# Editing a nanobody against an XRE family regulator

The target was an XRE family transcriptional regulator from Ammonifex degensii.

Target sequence: MKLTRLKLLRLRRGLTCAEVARKLGYQRTYLSAIENGSVRAGEALRKTLAHFFACGEHELFDESGYARPE

Starting nanobody, numbered sequentially along the chain: QVQLQESGGGLVQAGGSLRLSCAASGRTFRIIMMGWFRQAPGKEREFVAAVLTSSGRTYNADSVKGRFTISRDNAKNTVSLQMNSLKPEDTAVYYCAAFKDDPEIDDVDRYWGQGTQVTVSS

Predicted structure:
Amino acid sequence: MKLTRLKLLRLRRGLTCAEVARKLGYQRTYLSAIENGSVRAGEALRKTLAHFFACGEHELFDESGYARPE
Amino acid sequence: QVQLQESGGGLVQAGGSLRLSCAASGRTFRIIMMGWFRQAPGKEREFVAAVLTSSGRTYNADSVKGRFTISRDNAKNTVSLQMNSLKPEDTAVYYCAAFKDDPEIDDVDRYWGQGTQVTVSS
């Protein structure tokens, strides 16, 4: 399994995917797919996650909206 | 299920050092990260340091950068936190954490130790 930068930041916060999904108002399975790089994140979600983790969108996502590998 | 046992906490004067240790036992297969969090009275538990089991890469919170060093020993299921130049602000209960990849839930299982008290006096 390939670790993405987004997944690492979540783990460093000590949070489960379910906890983040609940806090941000998304389905857990959707957020899991986003953080594993399987599904493109739309602009709103990319901004929300960047804000939540206090980092830049480009640190988390590539130009196409997929989660960057660690 | 994973059991985590911390050791090495105690009382130390400001400027001093302590070394915390944490041993993981039980079903330790697929642990992908181990680390340390801490919780001071009246505050939320916060990240301190972590090490990835695959690459050995380490991460430190900004507040402890340059002062604390996390390492994984040869057993791979034991991590240590060397804490140097301790400050009263470092006073907290320190919790070992392990994150185990669980393919059945498409997420990680999170495990905590019971915590060890670190008290830094002026």

All structures and outcomes here came from computational prediction, and none was confirmed by experiment.

## 1. Mutant R110I

As a variant of the starting design, the first reference, R110I was predicted to be a stronger binder. This CDR3 arginine had formed a salt bridge with target E19 and a hydrogen bond to the backbone of target G14. Isoleucine gave up both and settled against target L11, G14, L15 and T16, suggesting that a close nonpolar fit was worth more here than the polar links. The mutant became the reference.

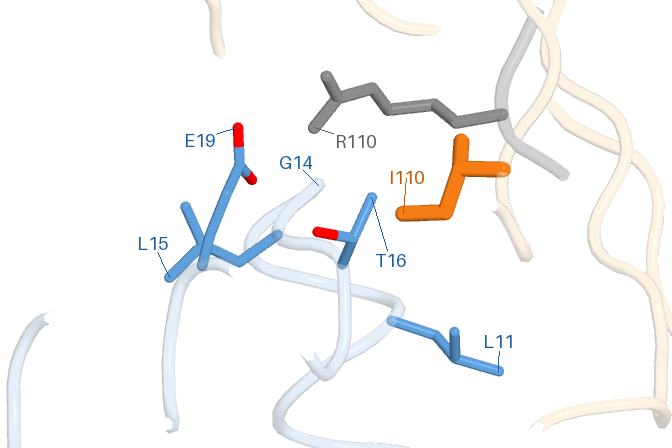
R110I beside target L11, G14, L15, T16 and E19, with the old side chain in gray, the new one in orange and the target's residues in blue. Only one of the repeated predictions is pictured each time, with dashes for its possible hydrogen bonds; the description keeps to bonds found in a majority of the models.

## 2. Mutant E104L, I110N

Given E104L and I110N, the model expected diminished binding. In CDR3, neither glutamate nor leucine at 104 made lasting contact with the target. Asparagine at 110 only grazed target G14, L15 and T16 and no longer reached L11. That lost packing was the likelier cause, although the edits were not separated. Neither was kept.

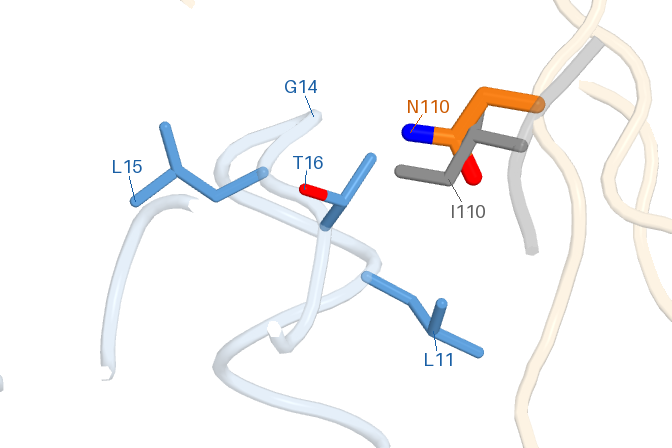
I110N with target L11, G14, L15 and T16.

## 3. Mutant D101E

With D101E in the binder, the complex was predicted to form about as readily as before. The CDR3 aspartate had paired with target K7, whereas glutamate, one methylene longer, lay against target M1. The new packing may have offset the lost salt bridge, or both may have mattered little. The reference kept its aspartate.

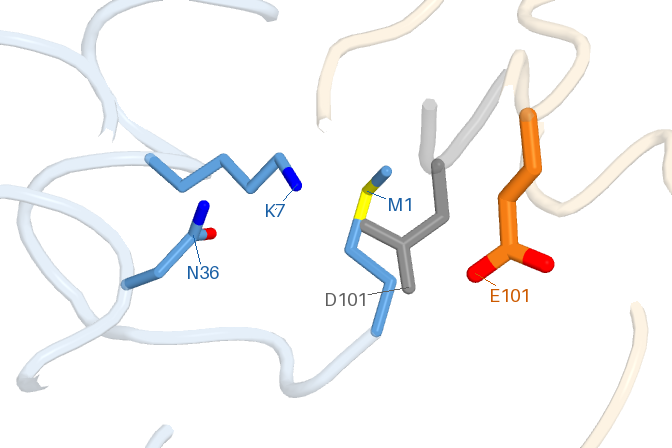
D101E with target M1, K7 and N36.

## 4. Mutant I110W

I110W was evaluated for its effect on binding, and the prediction was strongly unfavorable. Tryptophan retained contact with target L11 but lost the packing that isoleucine had made along G14, L15 and T16. Hydrophobicity alone appeared insufficient, probably because the broad, rigid indole could not follow this target loop. Isoleucine stayed.

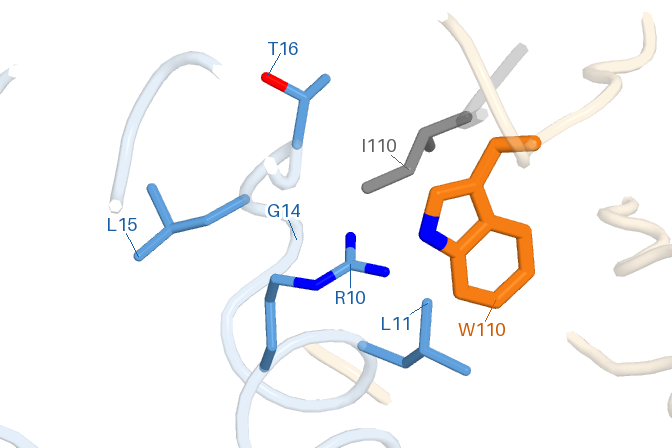
I110W with target R10, L11, G14, L15 and T16.

## 5. Mutant I110Q

Relative to the reference, I110Q was modelled as a weaker binder. Glutamine formed a hydrogen bond to the backbone of target L15 and rested on T16, but gave up the packing against L11 and G14. A polar group must shed water to bond at an interface, so the new bond probably repaid too little of the lost nonpolar contact. The edit was dropped.

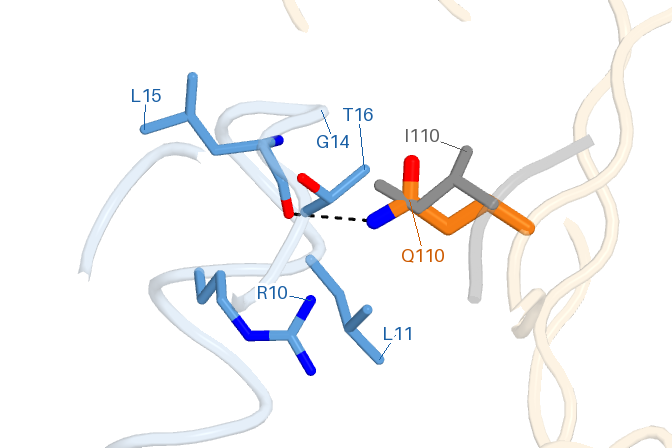
I110Q alongside target R10, L11, G14, L15 and T16.

## 6. Mutant R57E

Given R57E, binding was expected to diminish. The CDR2 arginine had formed a salt bridge with E70, the last residue of the target sequence. Glutamate, which shares the charge of E70, found no stable partner, and nearby binder Y59 also lost its hydrogen bond to E70. The charge reversal thus seemed to disturb a neighbor's interaction as well as its own. The reference retained R57.

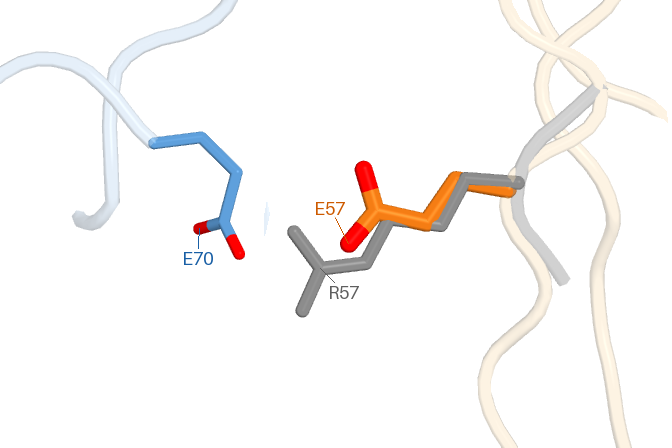
R57E with target E70.

## 7. Mutant L52Y

When the binder underwent L52Y, its complex was predicted to form less readily. Leucine in CDR2 had rested against target L3. Tyrosine lay against target L8 and E70 instead, while binder I32 gained contact with target M1. These additions apparently did not replace the fit between the two leucines, and L52 was retained.

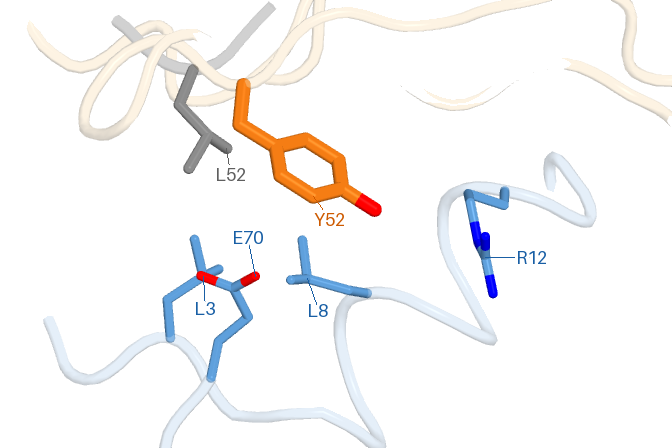
L52Y with target L3, L8, R12 and E70.

## 8. Mutant Y59R

Y59R was assessed for its effect on binding, and the computed verdict was unfavorable. The CDR2 tyrosine had packed against target L8 and hydrogen-bonded to target E70. Arginine still touched L8 and made a salt bridge with E70, so the contacts alone did not explain the decline. One possibility was the cost of ordering a flexible side chain in place of a rigid ring. Tyrosine stayed.

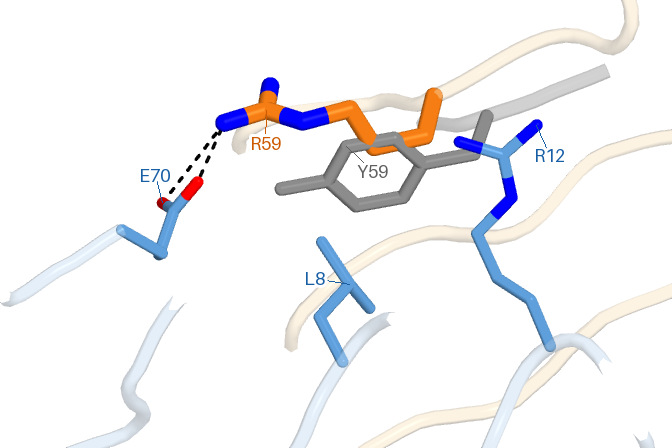
Y59R with target L8, R12 and E70.

## 9. Mutant R57Y, P103G

The variant carrying R57Y and P103G was a weaker predicted binder than the reference. Tyrosine at 57 leaned on target K2, but the salt bridge to target E70 disappeared, as did the hydrogen bond from binder Y59. In CDR3, proline at 103 had only brushed target R28, and glycine made no lasting contact. The lost charge pair, a more flexible loop or both could have been responsible. Both edits were discarded.

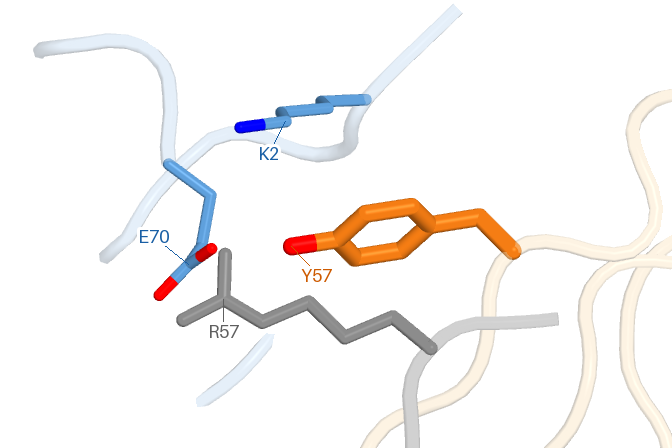
R57Y with target K2 and E70.

## 10. Mutant R57E, I110N

Given R57E and I110N together, the model expected greatly diminished binding. It could not place the binder on the target reliably, so no new contacts could be read. The reference had used R57 to pair with target E70 and I110 to cover target L11 and G14 through T16. Weakening both regions at once plausibly left too little to fix the binder's orientation. The reference was unchanged.

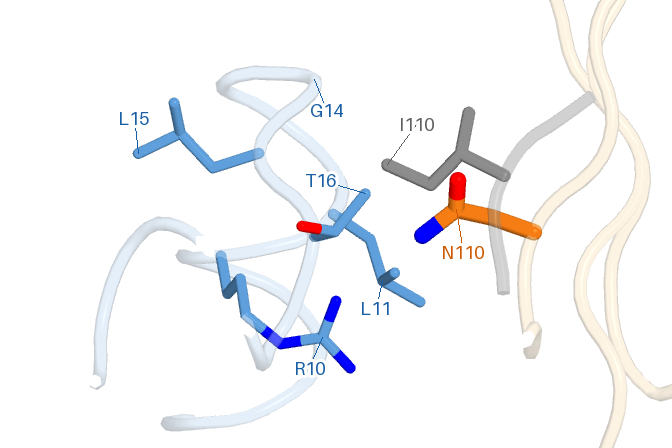
I110N with target R10, L11, G14, L15 and T16.

## 11. Mutant I32V, Y59R

With I32V and Y59R, the complex was predicted to form less readily. In CDR1, shortening residue 32 exchanged faint contact with target K7 and L11 for faint contact with M1. Arginine at 59 again touched target L8 and paired with E70. Binder D101 and V108 gained packing against target M1, while binder I110 lost it against target L15. Y59R had been unfavorable alone, so the valine evidently did not rescue it, though its own effect remained uncertain. Neither edit was kept.

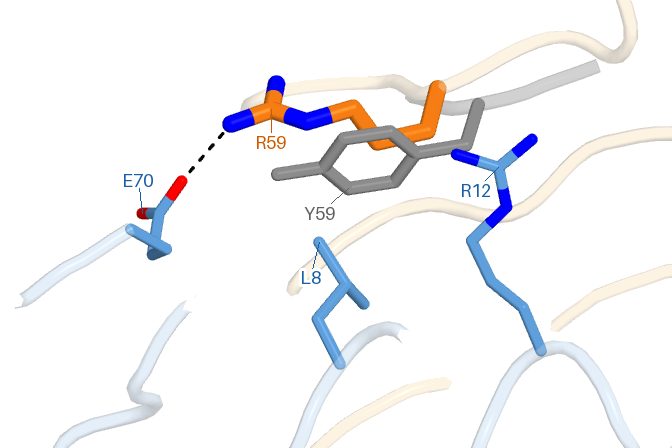
Y59R alongside target L8, R12 and E70.

## 12. Mutant P103I

P103I was evaluated for its effect on binding, and the prediction was essentially neutral. Proline had just skimmed target R28, and isoleucine found no consistent partner. This CDR3 position seemed to lie at the margin of the interface, where the proline ring was dispensable and a branched side chain had nothing to bury itself against. The reference kept proline.

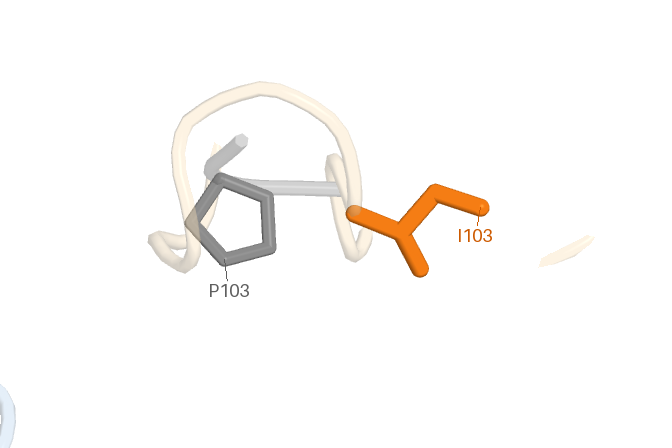
P103I, with the old binder laid onto the new pose and no target residue near enough to draw.

## 13. Mutant D109F

As a variant of the reference, D109F was predicted to be about equally effective as a binder. The CDR3 aspartate had formed a salt bridge with target R10 but also sat near the like charge of target E35. Phenylalanine engaged neither. Elsewhere, binder D106 gained a salt bridge with target R28, binder D107 came close to E35, and binder I110 lost contact with target L15 and T16. Gains and losses may have cancelled, and the edit was not adopted.

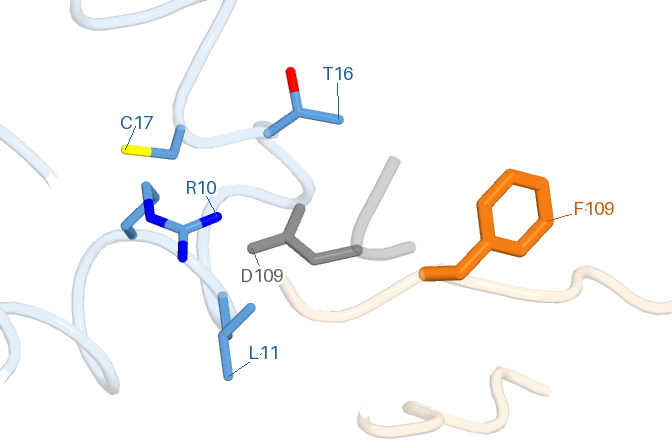
D109F with target R10, L11, T16 and C17.

## 14. Mutant D101W, D107E

Given D101W and D107E, both in CDR3, the model expected improved binding. Tryptophan at 101 exchanged a salt bridge with target K7 for packing against target M1, which binder I32 now contacted too. Residue 107 left its salt bridge with target R28, lay along target T16 and C17, and hydrogen-bonded to the backbone of C17 and A18.

Glutamate's extra reach probably brought its carboxylate to the start of a target helix, where free backbone NH groups suit a negative charge. The indole, meanwhile, offered methionine a broad nonpolar face. Neither edit was tested alone, so the credit could not be divided. Both entered the reference.

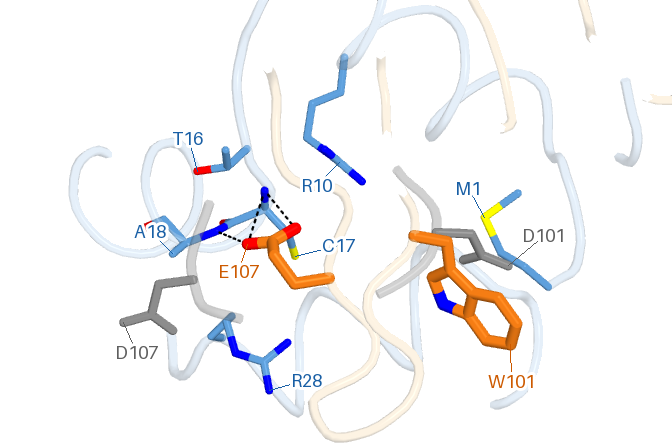
D107E and D101W with target M1, R10, T16, C17, A18 and R28, the old binder laid onto the new pose.

## 15. Mutant V108I

When the binder underwent V108I, its complex was predicted to form more readily. Both valine and isoleucine at this CDR3 position packed against target L11, so no new partner accounted for the gain. The added methylene may have filled the space beside that helical leucine more completely while preserving the branched shape. This mutant became the reference.

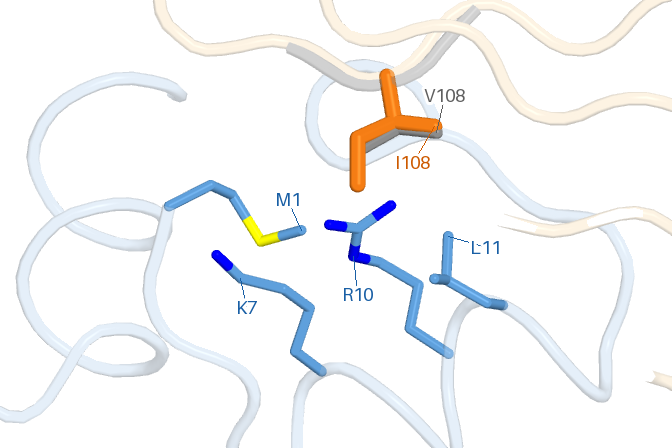
V108I with target M1, K7, R10 and L11.

## 16. Mutant F99V, E107Q

F99V and E107Q were evaluated together, and their predicted effect on binding was strongly unfavorable. Valine at 99 in CDR3 still touched target L11, but binder M33 no longer did. Glutamine at 107 left target T16, C17 and A18 to hydrogen-bond with target S32 and E35, and binder I105 and D106 lost their backbone hydrogen bonds to target R28. Thinner packing around L11 and the missing charge at 107 could each have contributed. Both edits were rejected.

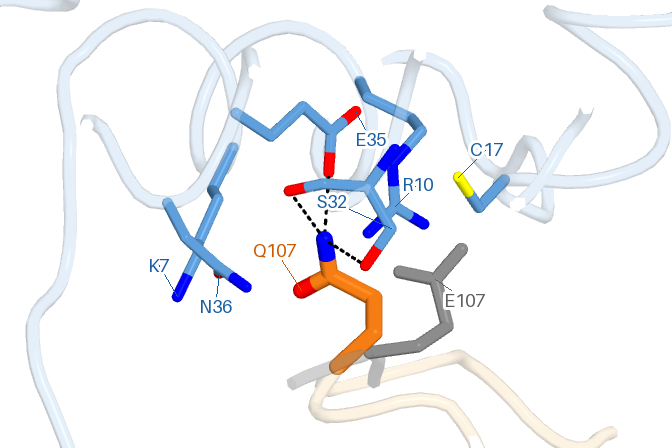
E107Q with target K7, R10, C17, S32, E35 and N36, the old binder laid onto the new pose.

## 17. Mutant Y59W

Compared with the reference, Y59W was modelled as a weaker binder. Tyrosine had packed against target L8 and E70, whereas tryptophan lay against L3 and L8. Binder I108 gained contact with target M1, and binder E107 lost its packing against target T16. The larger ring may have shifted the binder at some cost to the overall fit. Tyrosine was again retained.

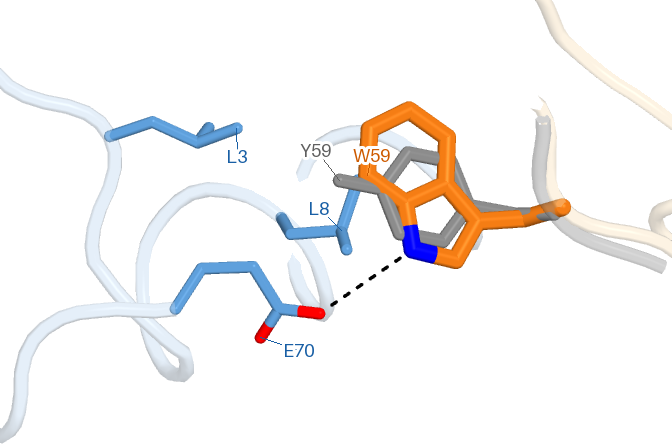
Y59W with target L3, L8 and E70.

## 18. Mutant E107P

Given E107P, binding was expected to fall sharply. Proline made no sustained contact, forfeiting glutamate's packing against target T16 and C17 and its hydrogen bonds to the backbone of C17 and A18. Proline has no side-chain acceptor, and its ring may also have distorted CDR3. This single edit supported an important role for E107, which stayed in the reference.

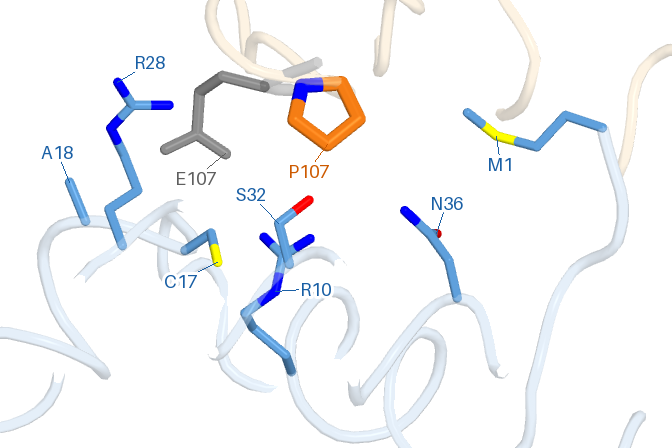
E107P with target M1, R10, C17, A18, R28, S32 and N36.

## 19. Mutant I110L

With I110L, the complex was predicted to form much less readily. In this reference, isoleucine had covered target G14, L15 and T16, but leucine reached only G14. Binder D106 also lost its backbone hydrogen bond to target R28, and binder E107 its packing against target T16. Since the two residues are isomers, the result pointed to shape: branching next to the backbone probably fitted the target loop and helped position the rest of CDR3. The edit was discarded.

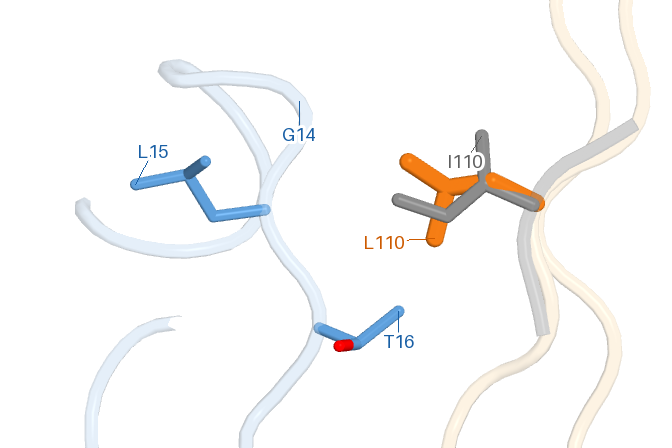
I110L with target G14, L15 and T16.

## The final design

The best design was mutant 15, which carried D101W, D107E, V108I and R110I. It was predicted to bind far better than the starting nanobody, and its interface was modelled with confidence.

Final sequence: QVQLQESGGGLVQAGGSLRLSCAASGRTFRIIMMGWFRQAPGKEREFVAAVLTSSGRTYNADSVKGRFTISRDNAKNTVSLQMNSLKPEDTAVYYCAAFKWDPEIDEIDIYWGQGTQVTVSS

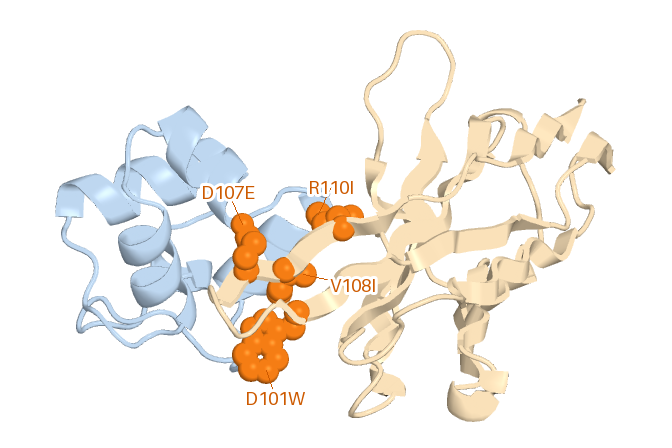
The whole final complex, with the target in pale blue, the binder in pale orange and the side chains that differ from the start as orange spheres.

## What this target wants from a binder

The predictions favored closely fitted nonpolar side chains around target L11 and the loop from G14 to T16. Binder M33, F99 and I108 surrounded L11, with isoleucine preferred to valine at 108. On the loop, binder position 110 did best with isoleucine: arginine and glutamine were poorer, and tryptophan and leucine far poorer. Binder framework residues F37, F47 and W112 added packing around target R12 and G14 but were never varied.

Among polar contacts, the predictions favored binder E107 at the backbone of target C17 and A18, a residue introduced together with W101 against target M1. Binder I105 and D106, also unvaried, supplied hydrogen bonds to the helical stretch bearing target R28, S32 and N36. In CDR2, the preferred residues were arginine at 57 opposite target E70, tyrosine at 59 against target L8 and E70, and leucine at 52 against target L3. Single edits at binder 103 and 109 made little difference.

The predictions argued against reversing the charge at binder 57, placing proline at 107, enlarging 52 or 59, and combining a smaller residue at 99 with a neutral one at 107. On this target, a good match of shape often appeared to count for more than an additional salt bridge.